The antibody covers a largely helical, acidic face of a DNA-packaging protein from the Terrabacteria group, along with neighboring loops that carry aromatic side chains. All structures here are computed, and every outcome reflects a prediction about the interface rather than a measurement.

Target: MLESVKKALRISNNVFDDEVQGLIDAAKMDLEQSGVDPEVINEDDPLIKRAVTVYCKAEFGYDNPDAGRFRDSYESLKNHLSLAGDYHASVE

Starting Fv: VH: EVQLVQSGAEVKKPGSSVKVSCKASGGSLKKIILSWVRQAPGQGLEWMGVIFPRSGVKNYAQKFQGRVTITADESTSTAYMELSSLRSEDTAVYYCARLFGFSWGLASWGQGTLVTVSS VL: NFMLTQPHSVSESPGKTVTISCTRSSGDIGIKRVQWYQQRPGSAPTTVIYENKKRPSGVPDRFSGSIDSSSNSASLTISGLKTEDEADYYCQSSGFLLSNQVFGGGTKLTVL

Here is the predicted structure of the unmutated complex.
């Protein structure tokens, strides 16, 4: 996941690896708390990867004029994933 | 609710190190993100660093880079902050605090640990 | 790097409304979210506002937060002031990296 997110952020070195991994961890924790299945999250399902990537685009960097648009996209994906049968956590 | 319980007060000499513990009860460290914040007597709050126990990565405030080490032990649900090369200006109350997962705000705070550095 | 500047102290009478400002020195305050913490003497801080204007469970609705892009500032507003609101208040926001979390200098609220 780290390398694909870095590619989406246009980062070609390893200077920000801990920062980007921290953002990935925060996104995954937020998805889990919203009712997304931890197994799907831990397997880096393609929709999980997209949601995490959009979250990192919203949160990484300073003066990102698109941050609001990425935050809206993340919220939409999170709401979809939390309700979709293949992604919804079992409460048992 | 996750509760954060910190180790007791410490008195240290200049040049020594201190290691403060923060035990999470009622939950797993893997499910939280922890920051460390300090407050010198009569002063404001100062952020020191954060740990993401899920992956084990840490980020430190530049001021403390090279002197601070933040770790987590999942088996005991306990995080640690170690500050080395202590000086008198390191006298402070040290807090651990859990982040709101996506907002970088601090949701719940430990009770604080007073560290006194006296010559 | 940036600073968050708060007034050193504010005071107001019980039942009245007070506003505490938090001005960001560089970068758009609207891009990064602002939190507010209350600290009573001898106690650990507690969170009263997160994500600019959201209240944690248990925080009364007389606490509110706002952002003003034109002055690059955030505000904590406390209406219907009570003597129990007497405390220090800190704003907090982030910079470019997670490792750049910054607190304001704090504001002492006195309820006369």
């Amino acid at each position: 996941m780290l390398e694909s997110v870095k590619k989406a952020l246009r980062i070609s070195n390893n200077v920000f690896d801990d920062e980007v991994q921290g953002l990935i961890d925060a996104a995954k924790m937020d998805l889990e708390q919203s009712g997304v299945d931890p197994e799907v999250i831990n397997e880096d399902d393609p929709l999980i990867k997209r949601a995490v990537t959009v979250y990192c685009k919203a949160e990484f960097g300073y003066d990102n004029p698109d941050a609001g648009r990425f935050r809206d996209s993340y919220e939409s994906l999170k709401n979809h994933l939390s309700l979709a049968g293949d992604y919804h956590a079992s409460v048992e | 609710e996750v509760q954060l319980v910190q180790s007791g007060a410490e008195v240290k000499k200049p040049g020594s190190s201190v290691k403060v513990s923060c035990k999470a009860s009622g939950g797993s460290l893997k499910k939280i993100i922890l920051s460390w914040v300090r407050q010198a007597p009569g002063q404001g709050l100062e952020w020191m660093g954060v740990i993401f126990p899920r992956s084990g990565v840490k980020n430190y405030a530049q001021k403390f880079q090279g002197r601070v080490t933040i770790t987590a032990d999942e088996s005991t649900s306990t995080a640690y902050m170690e500050l080395s090369s202590l000086r008198s200006e390191d006298t402070a109350v040290y807090y651990c605090a859990r982040l709101f997962g996506f907002s970088w705000g601090l949701a719940s705070w430990g009770q604080g640990t007073l560290v006194t550095v006296s010559s | 790097n940036f600073m968050l500047t708060q007034p050193h102290s504010v005071s107001e009478s019980p039942g009245k409304t007070v506003t505490i400002s938090c001005t960001r020195s560089s970068g758009d305050i609207g891009i990064k979210r602002v939190q507010w913490y209350q600290q009573r003497p001898g106690s650990a801080p507690t969170t009263v506002i997160y994500e600019n204007k959201k209240r944690p469970s248990g925080v009364p609705d007389r606490f509110s937060g706002s952002i003003d892009s034109s002055s690059n500032s955030a505000s904590l507003t406390i209406s219907g002031l009570k003597t129990e609101d007497e405390a220090d208040y800190y704003c907090q926001s982030s910079g470019f990296l997670l490792s750049n979390q910054v607190f304001g200098g704090g504001t002492k609220l006195t309820v006369l």

Numbering is sequential along each chain. Antibody residues are marked VH or VL, and unmarked residues are the target's. The starting Fv is the first baseline.

## VH G101R and VL L98F

This mutant scores below the baseline. In CDR-H3, glycine grazes A26, M29 and Y55, while arginine finds no stable partner. In CDR-L3, phenylalanine meets A26 and D30 instead of E19, G22 and L23, losing a backbone hydrogen bond to E19. The whole pose shifts, and neither substitution can be blamed alone.

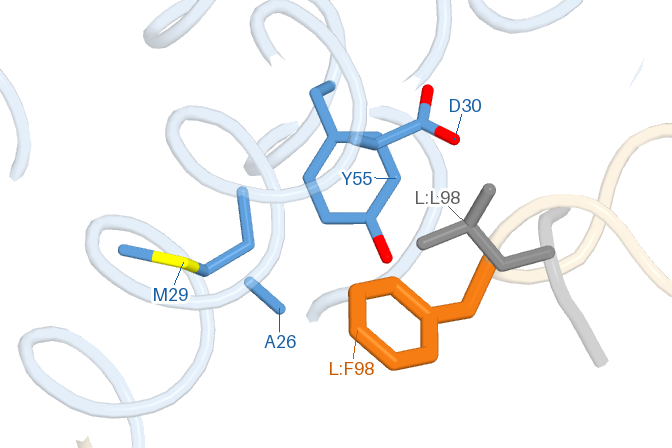
VL L98F near A26 and D30, with the old binder overlaid on the new pose (old side chain gray, new orange, target blue). Only one of the repeated predictions is pictured each time, with dashes for its possible hydrogen bonds; a bond that most other predictions lack is treated as absent in the text.

## VL G27N

VL G27N leaves the modelled interaction about unchanged and is not kept. The CDR-L1 glycine's backbone hydrogen bond to Y62 disappears, and asparagine makes no lasting contact, suggesting that this bond is dispensable.

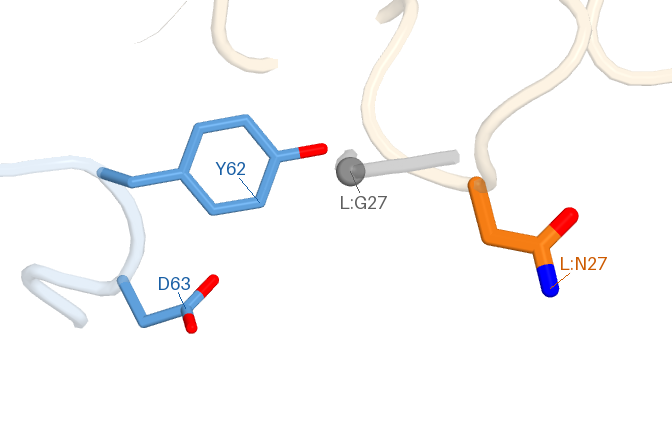
VL G27N beside Y62 and D63.

## VH G101P and VL K32R

Together these are predicted to stabilize the complex, and both enter the baseline. Proline rests against A26, M29, D30 and Q33, and its backbone takes over the hydrogen bond to Y55 from VH F102. Its ring may fill space that glycine leaves empty while stiffening the loop. The CDR-L1 arginine repeats lysine's bonds to the backbone of E59 and G61.

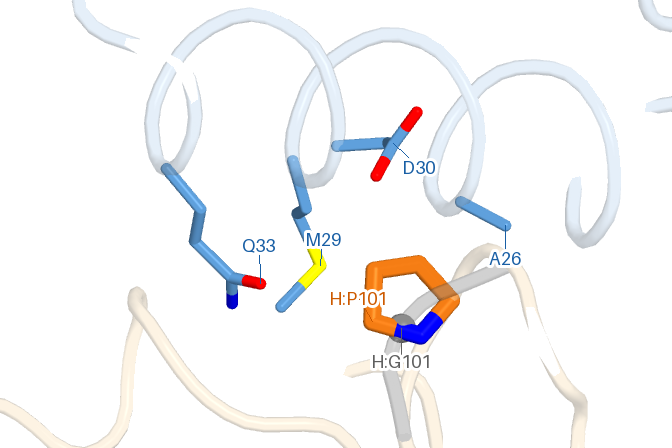
VH G101P with A26, M29, D30 and Q33.

## VH W104T

With VH W104T, the modelled interaction gets much weaker. The CDR-H3 tryptophan covers L23 and A26 and hydrogen-bonds to Y55. Threonine, probably too short to reach, does neither, and VH P101 also loses contact with A26, M29 and D30.

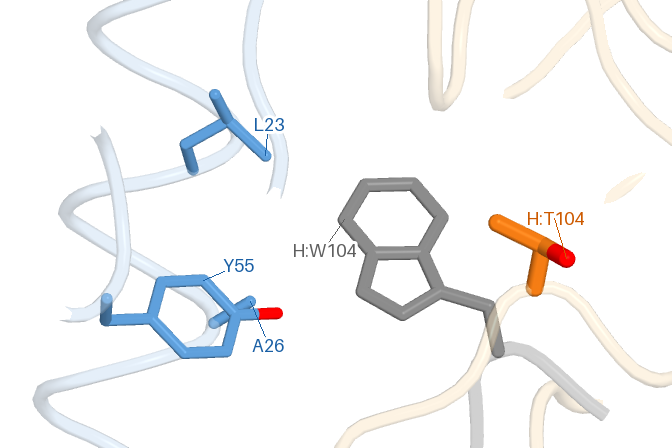
VH W104T with L23, A26 and Y55.

## VH K31R and VH S55F

This pair is expected to hurt. Arginine turns a glancing CDR-H1 contact into a salt bridge with E32. In CDR-H2, however, phenylalanine lies against D25 and M29, giving up serine's hydrogen bonds to D25. Covering a carboxylate without bonding to it may cost more than the bridge returns.

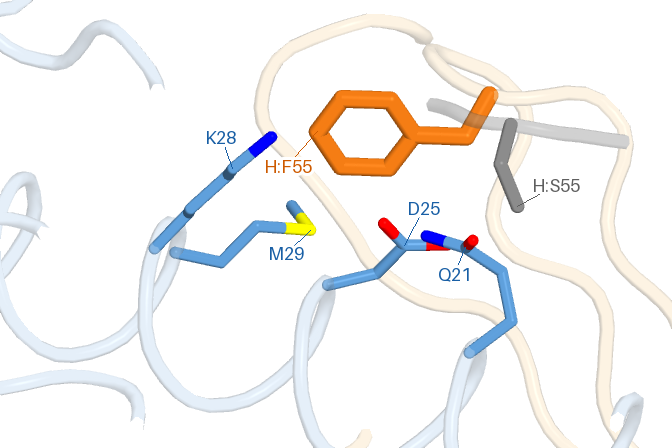
VH S55F among Q21, D25, K28 and M29.

## VL R32K and VL L97P

The mutant scores level with the baseline, which stays. Lysine bonds to the backbone of E59 and G61 as arginine does, while the CDR-L3 proline keeps leucine's contact with E19 but not F16. The tolerated return to lysine hints that VH G101P drives the earlier gain, though neither comparison isolates it.

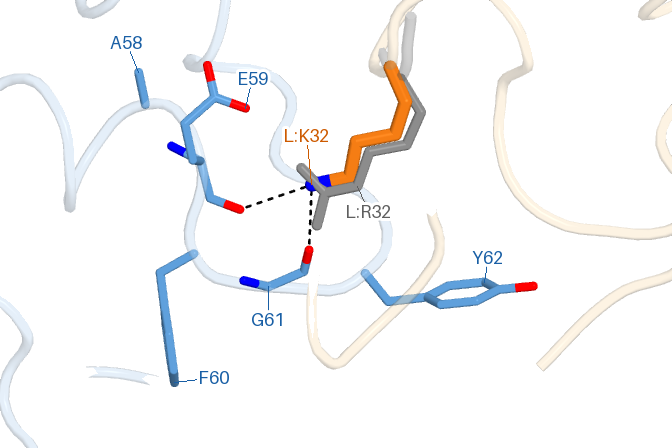
VL R32K alongside E59, G61 and Y62.

## VH F102M

VH F102M is expected to give a stronger binder and is carried forward. Phenylalanine leans on R71, Y74 and E75, whereas methionine lies against D30. Elsewhere, VH K31 gains a salt bridge to E32 and VL R24 a hydrogen bond to Y62. A flexible CDR-H3 side chain may let the other loops settle closer.

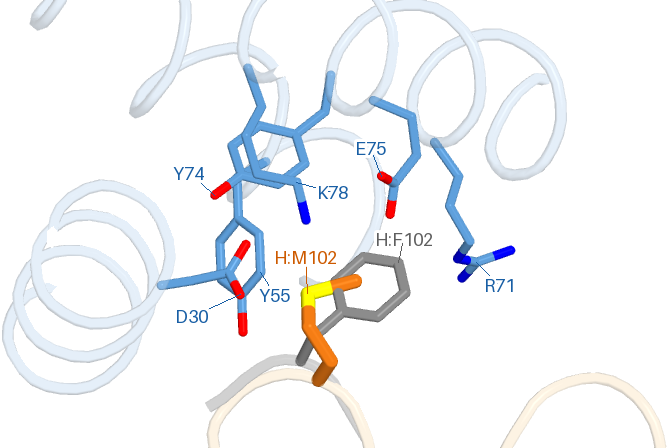
VH F102M with D30, R71, Y74 and E75.

## VH R54K and VL G95Q

These substitutions are predicted to destabilize the complex. Lysine stays against D25 and K28 but lacks the CDR-H2 arginine's salt bridge to E32 and hydrogen bond to N42. VL position 95 only brushes Y62 either way. Losing arginine's reach and branched hydrogen-bonding tip is a plausible cause, though glutamine may contribute.

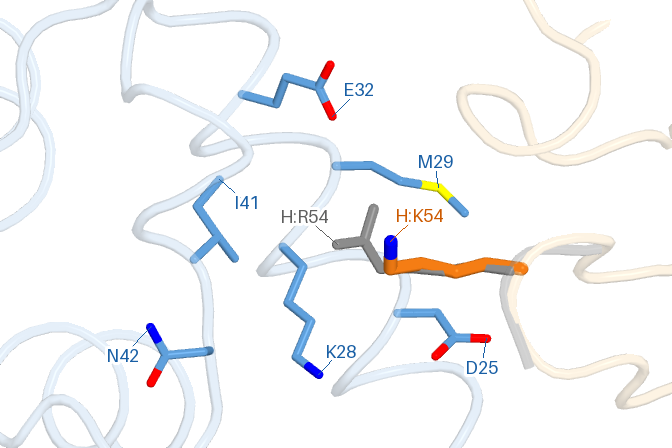
VH R54K with D25, K28, E32 and N42.

## VH V57Y

VH V57Y scores far below the baseline. This CDR-H2 position trades valine's contact with Q21 for tyrosine's with D18. The ring may be too bulky here, but the contacts do not explain so large a drop.

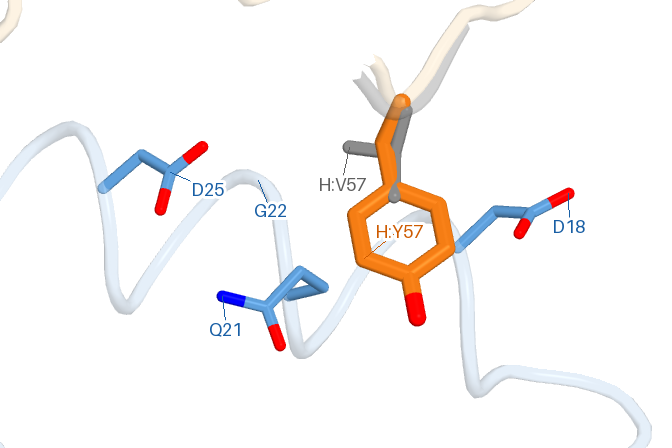
VH V57Y near D18 and Q21.

## VH I32S and VH F100D

The modelled interaction gets stronger, and both substitutions join the baseline. Serine in CDR-H1 skims M29 just as isoleucine does, and aspartate in CDR-H3 grazes Q33, where phenylalanine has no consistent contact. Nearby, VH R98 gains a hydrogen bond to Q33 and VH M102 reaches Y74. The benefit may come indirectly through loop shape, and cannot be assigned to either substitution.

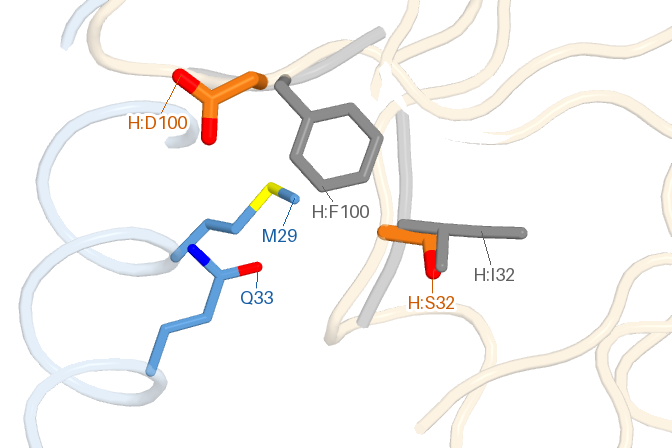
VH I32S and VH F100D with M29 and Q33.

## VH F52N and VL S99Y

This mutant is expected to be a much weaker binder. It removes the CDR-H2 ring lying over G22 and D25 and the CDR-L3 serine that hydrogen-bonds to E19. The antibody can no longer be placed reliably, so its new contacts are unknown.

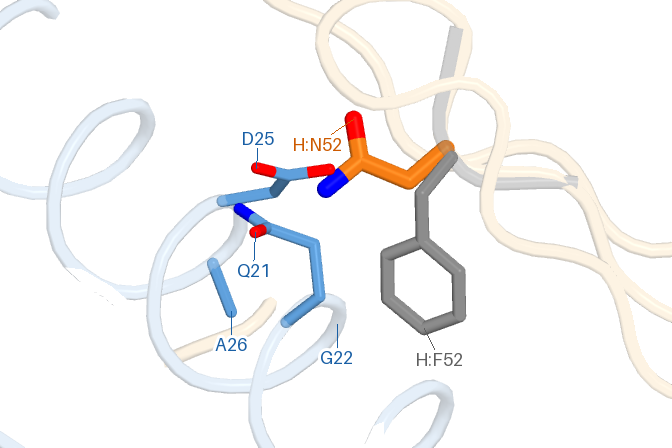
VH F52N near G22 and D25, with the mutant overlaid on the baseline's pose.

## VH P101F and VL F96L

The pair scores below the baseline. The new VH phenylalanine keeps the backbone bond to Y55 but leaves A26. The VL leucine still touches Y62, yet loses F16, G61 and the backbone bond to Y62. Either loss could matter.

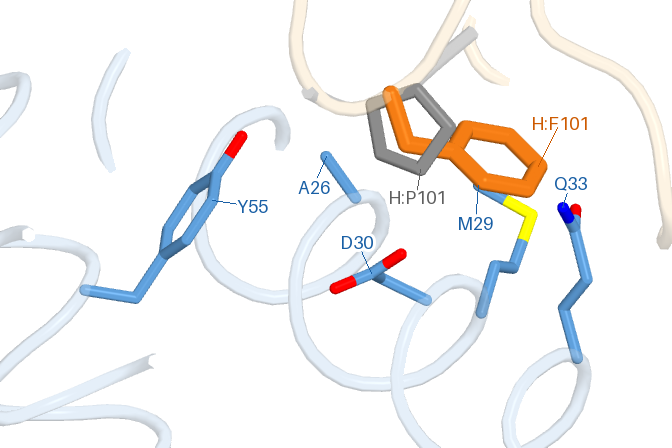
VH P101F with A26, M29, D30, Q33 and Y55.

## VH F52L

VH F52L is expected to hurt. Leucine touches G22 and D25 just as phenylalanine does, so the contacts offer no explanation. Perhaps a flat ring better covers the helix surface that G22 leaves exposed.

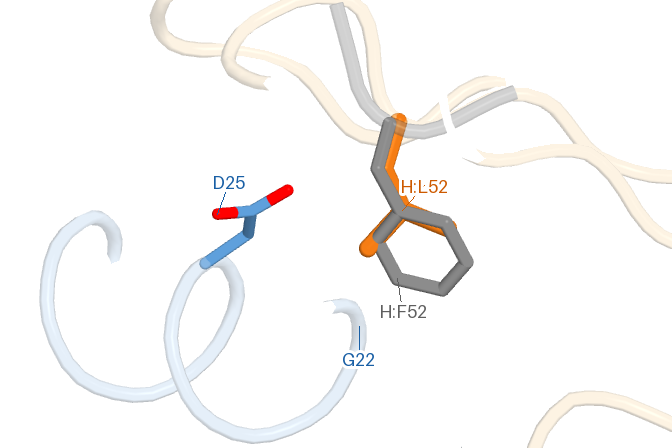
VH F52L beside G22 and D25.

## VH F52W and VL S94T

Here the modelled interaction gets weaker. Tryptophan retains G22 and D25 and adds a hydrogen bond to the G22 backbone, while VL position 94 remains at the fringe of Y62. However, VH K31 loses its salt bridge to E32. The larger ring may disturb the fit, although its effect is not separated from threonine's.

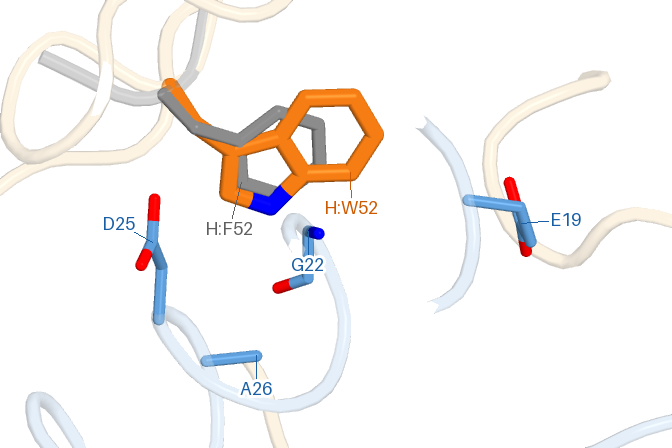
VH F52W with E19, G22, D25 and A26.

## VH P101N

On its own, VH P101N is predicted to destabilize the complex. Asparagine keeps the bond to Y55 and adds one to the A26 backbone, but gives up M29 and D30. The links from VH K31 to E32 and VH R98 to Q33 also vanish, consistent with proline supplying both packing and a useful loop shape.

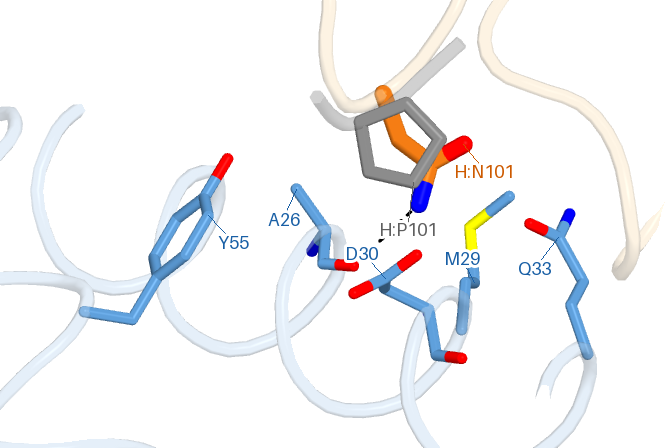
VH P101N with A26, M29, D30 and Y55.

## What the target wants

The best design carries VH I32S, VH F100D, VH G101P, VH F102M and VL K32R. It scores far above the start, with a confidently predicted interface.

Final Fv: VH: EVQLVQSGAEVKKPGSSVKVSCKASGGSLKKSILSWVRQAPGQGLEWMGVIFPRSGVKNYAQKFQGRVTITADESTSTAYMELSSLRSEDTAVYYCARLDPMSWGLASWGQGTLVTVSS VL: NFMLTQPHSVSESPGKTVTISCTRSSGDIGIRRVQWYQQRPGSAPTTVIYENKKRPSGVPDRFSGSIDSSSNSASLTISGLKTEDEADYYCQSSGFLLSNQVFGGGTKLTVL

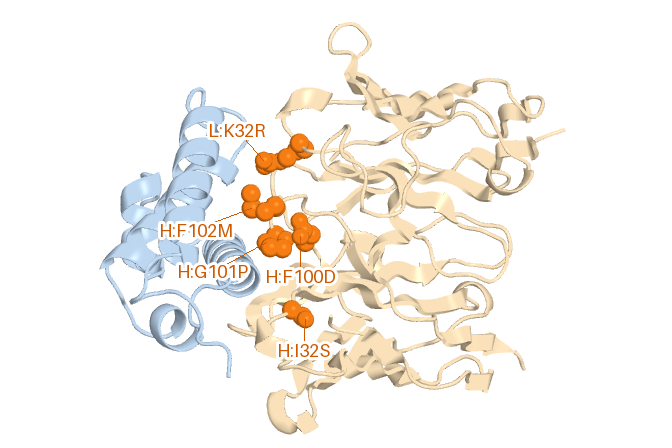
The final complex, with the target pale blue, the binder pale orange and the substituted side chains as orange spheres.

The predictions favor close nonpolar packing along the helix from G22 to D30: a phenyl ring at VH 52, proline at VH 101 and tryptophan at VH 104, the last two also hydrogen-bonding to Y55. At VH 102, flexible methionine is preferred to phenylalanine.

Around this core, the favored design meets acidic residues with positive charges and hydrogen-bond donors: VH K31 and VH R54 at E32, VH S55 at D25, VL R33 at E59 and VL S99 at E19. Aromatic VL F96 covers F16, G61 and Y62, and either lysine or arginine appears to suit VL 32. Serine at VH 32 and aspartate at VH 100 are favored as a pair.

The clearest things to avoid are threonine at VH 104 and tyrosine at VH 57, followed by leucine at VH 52 and asparagine at VH 101. In these predictions, a new hydrogen bond or salt bridge is no assurance of a gain when established contacts are lost with it.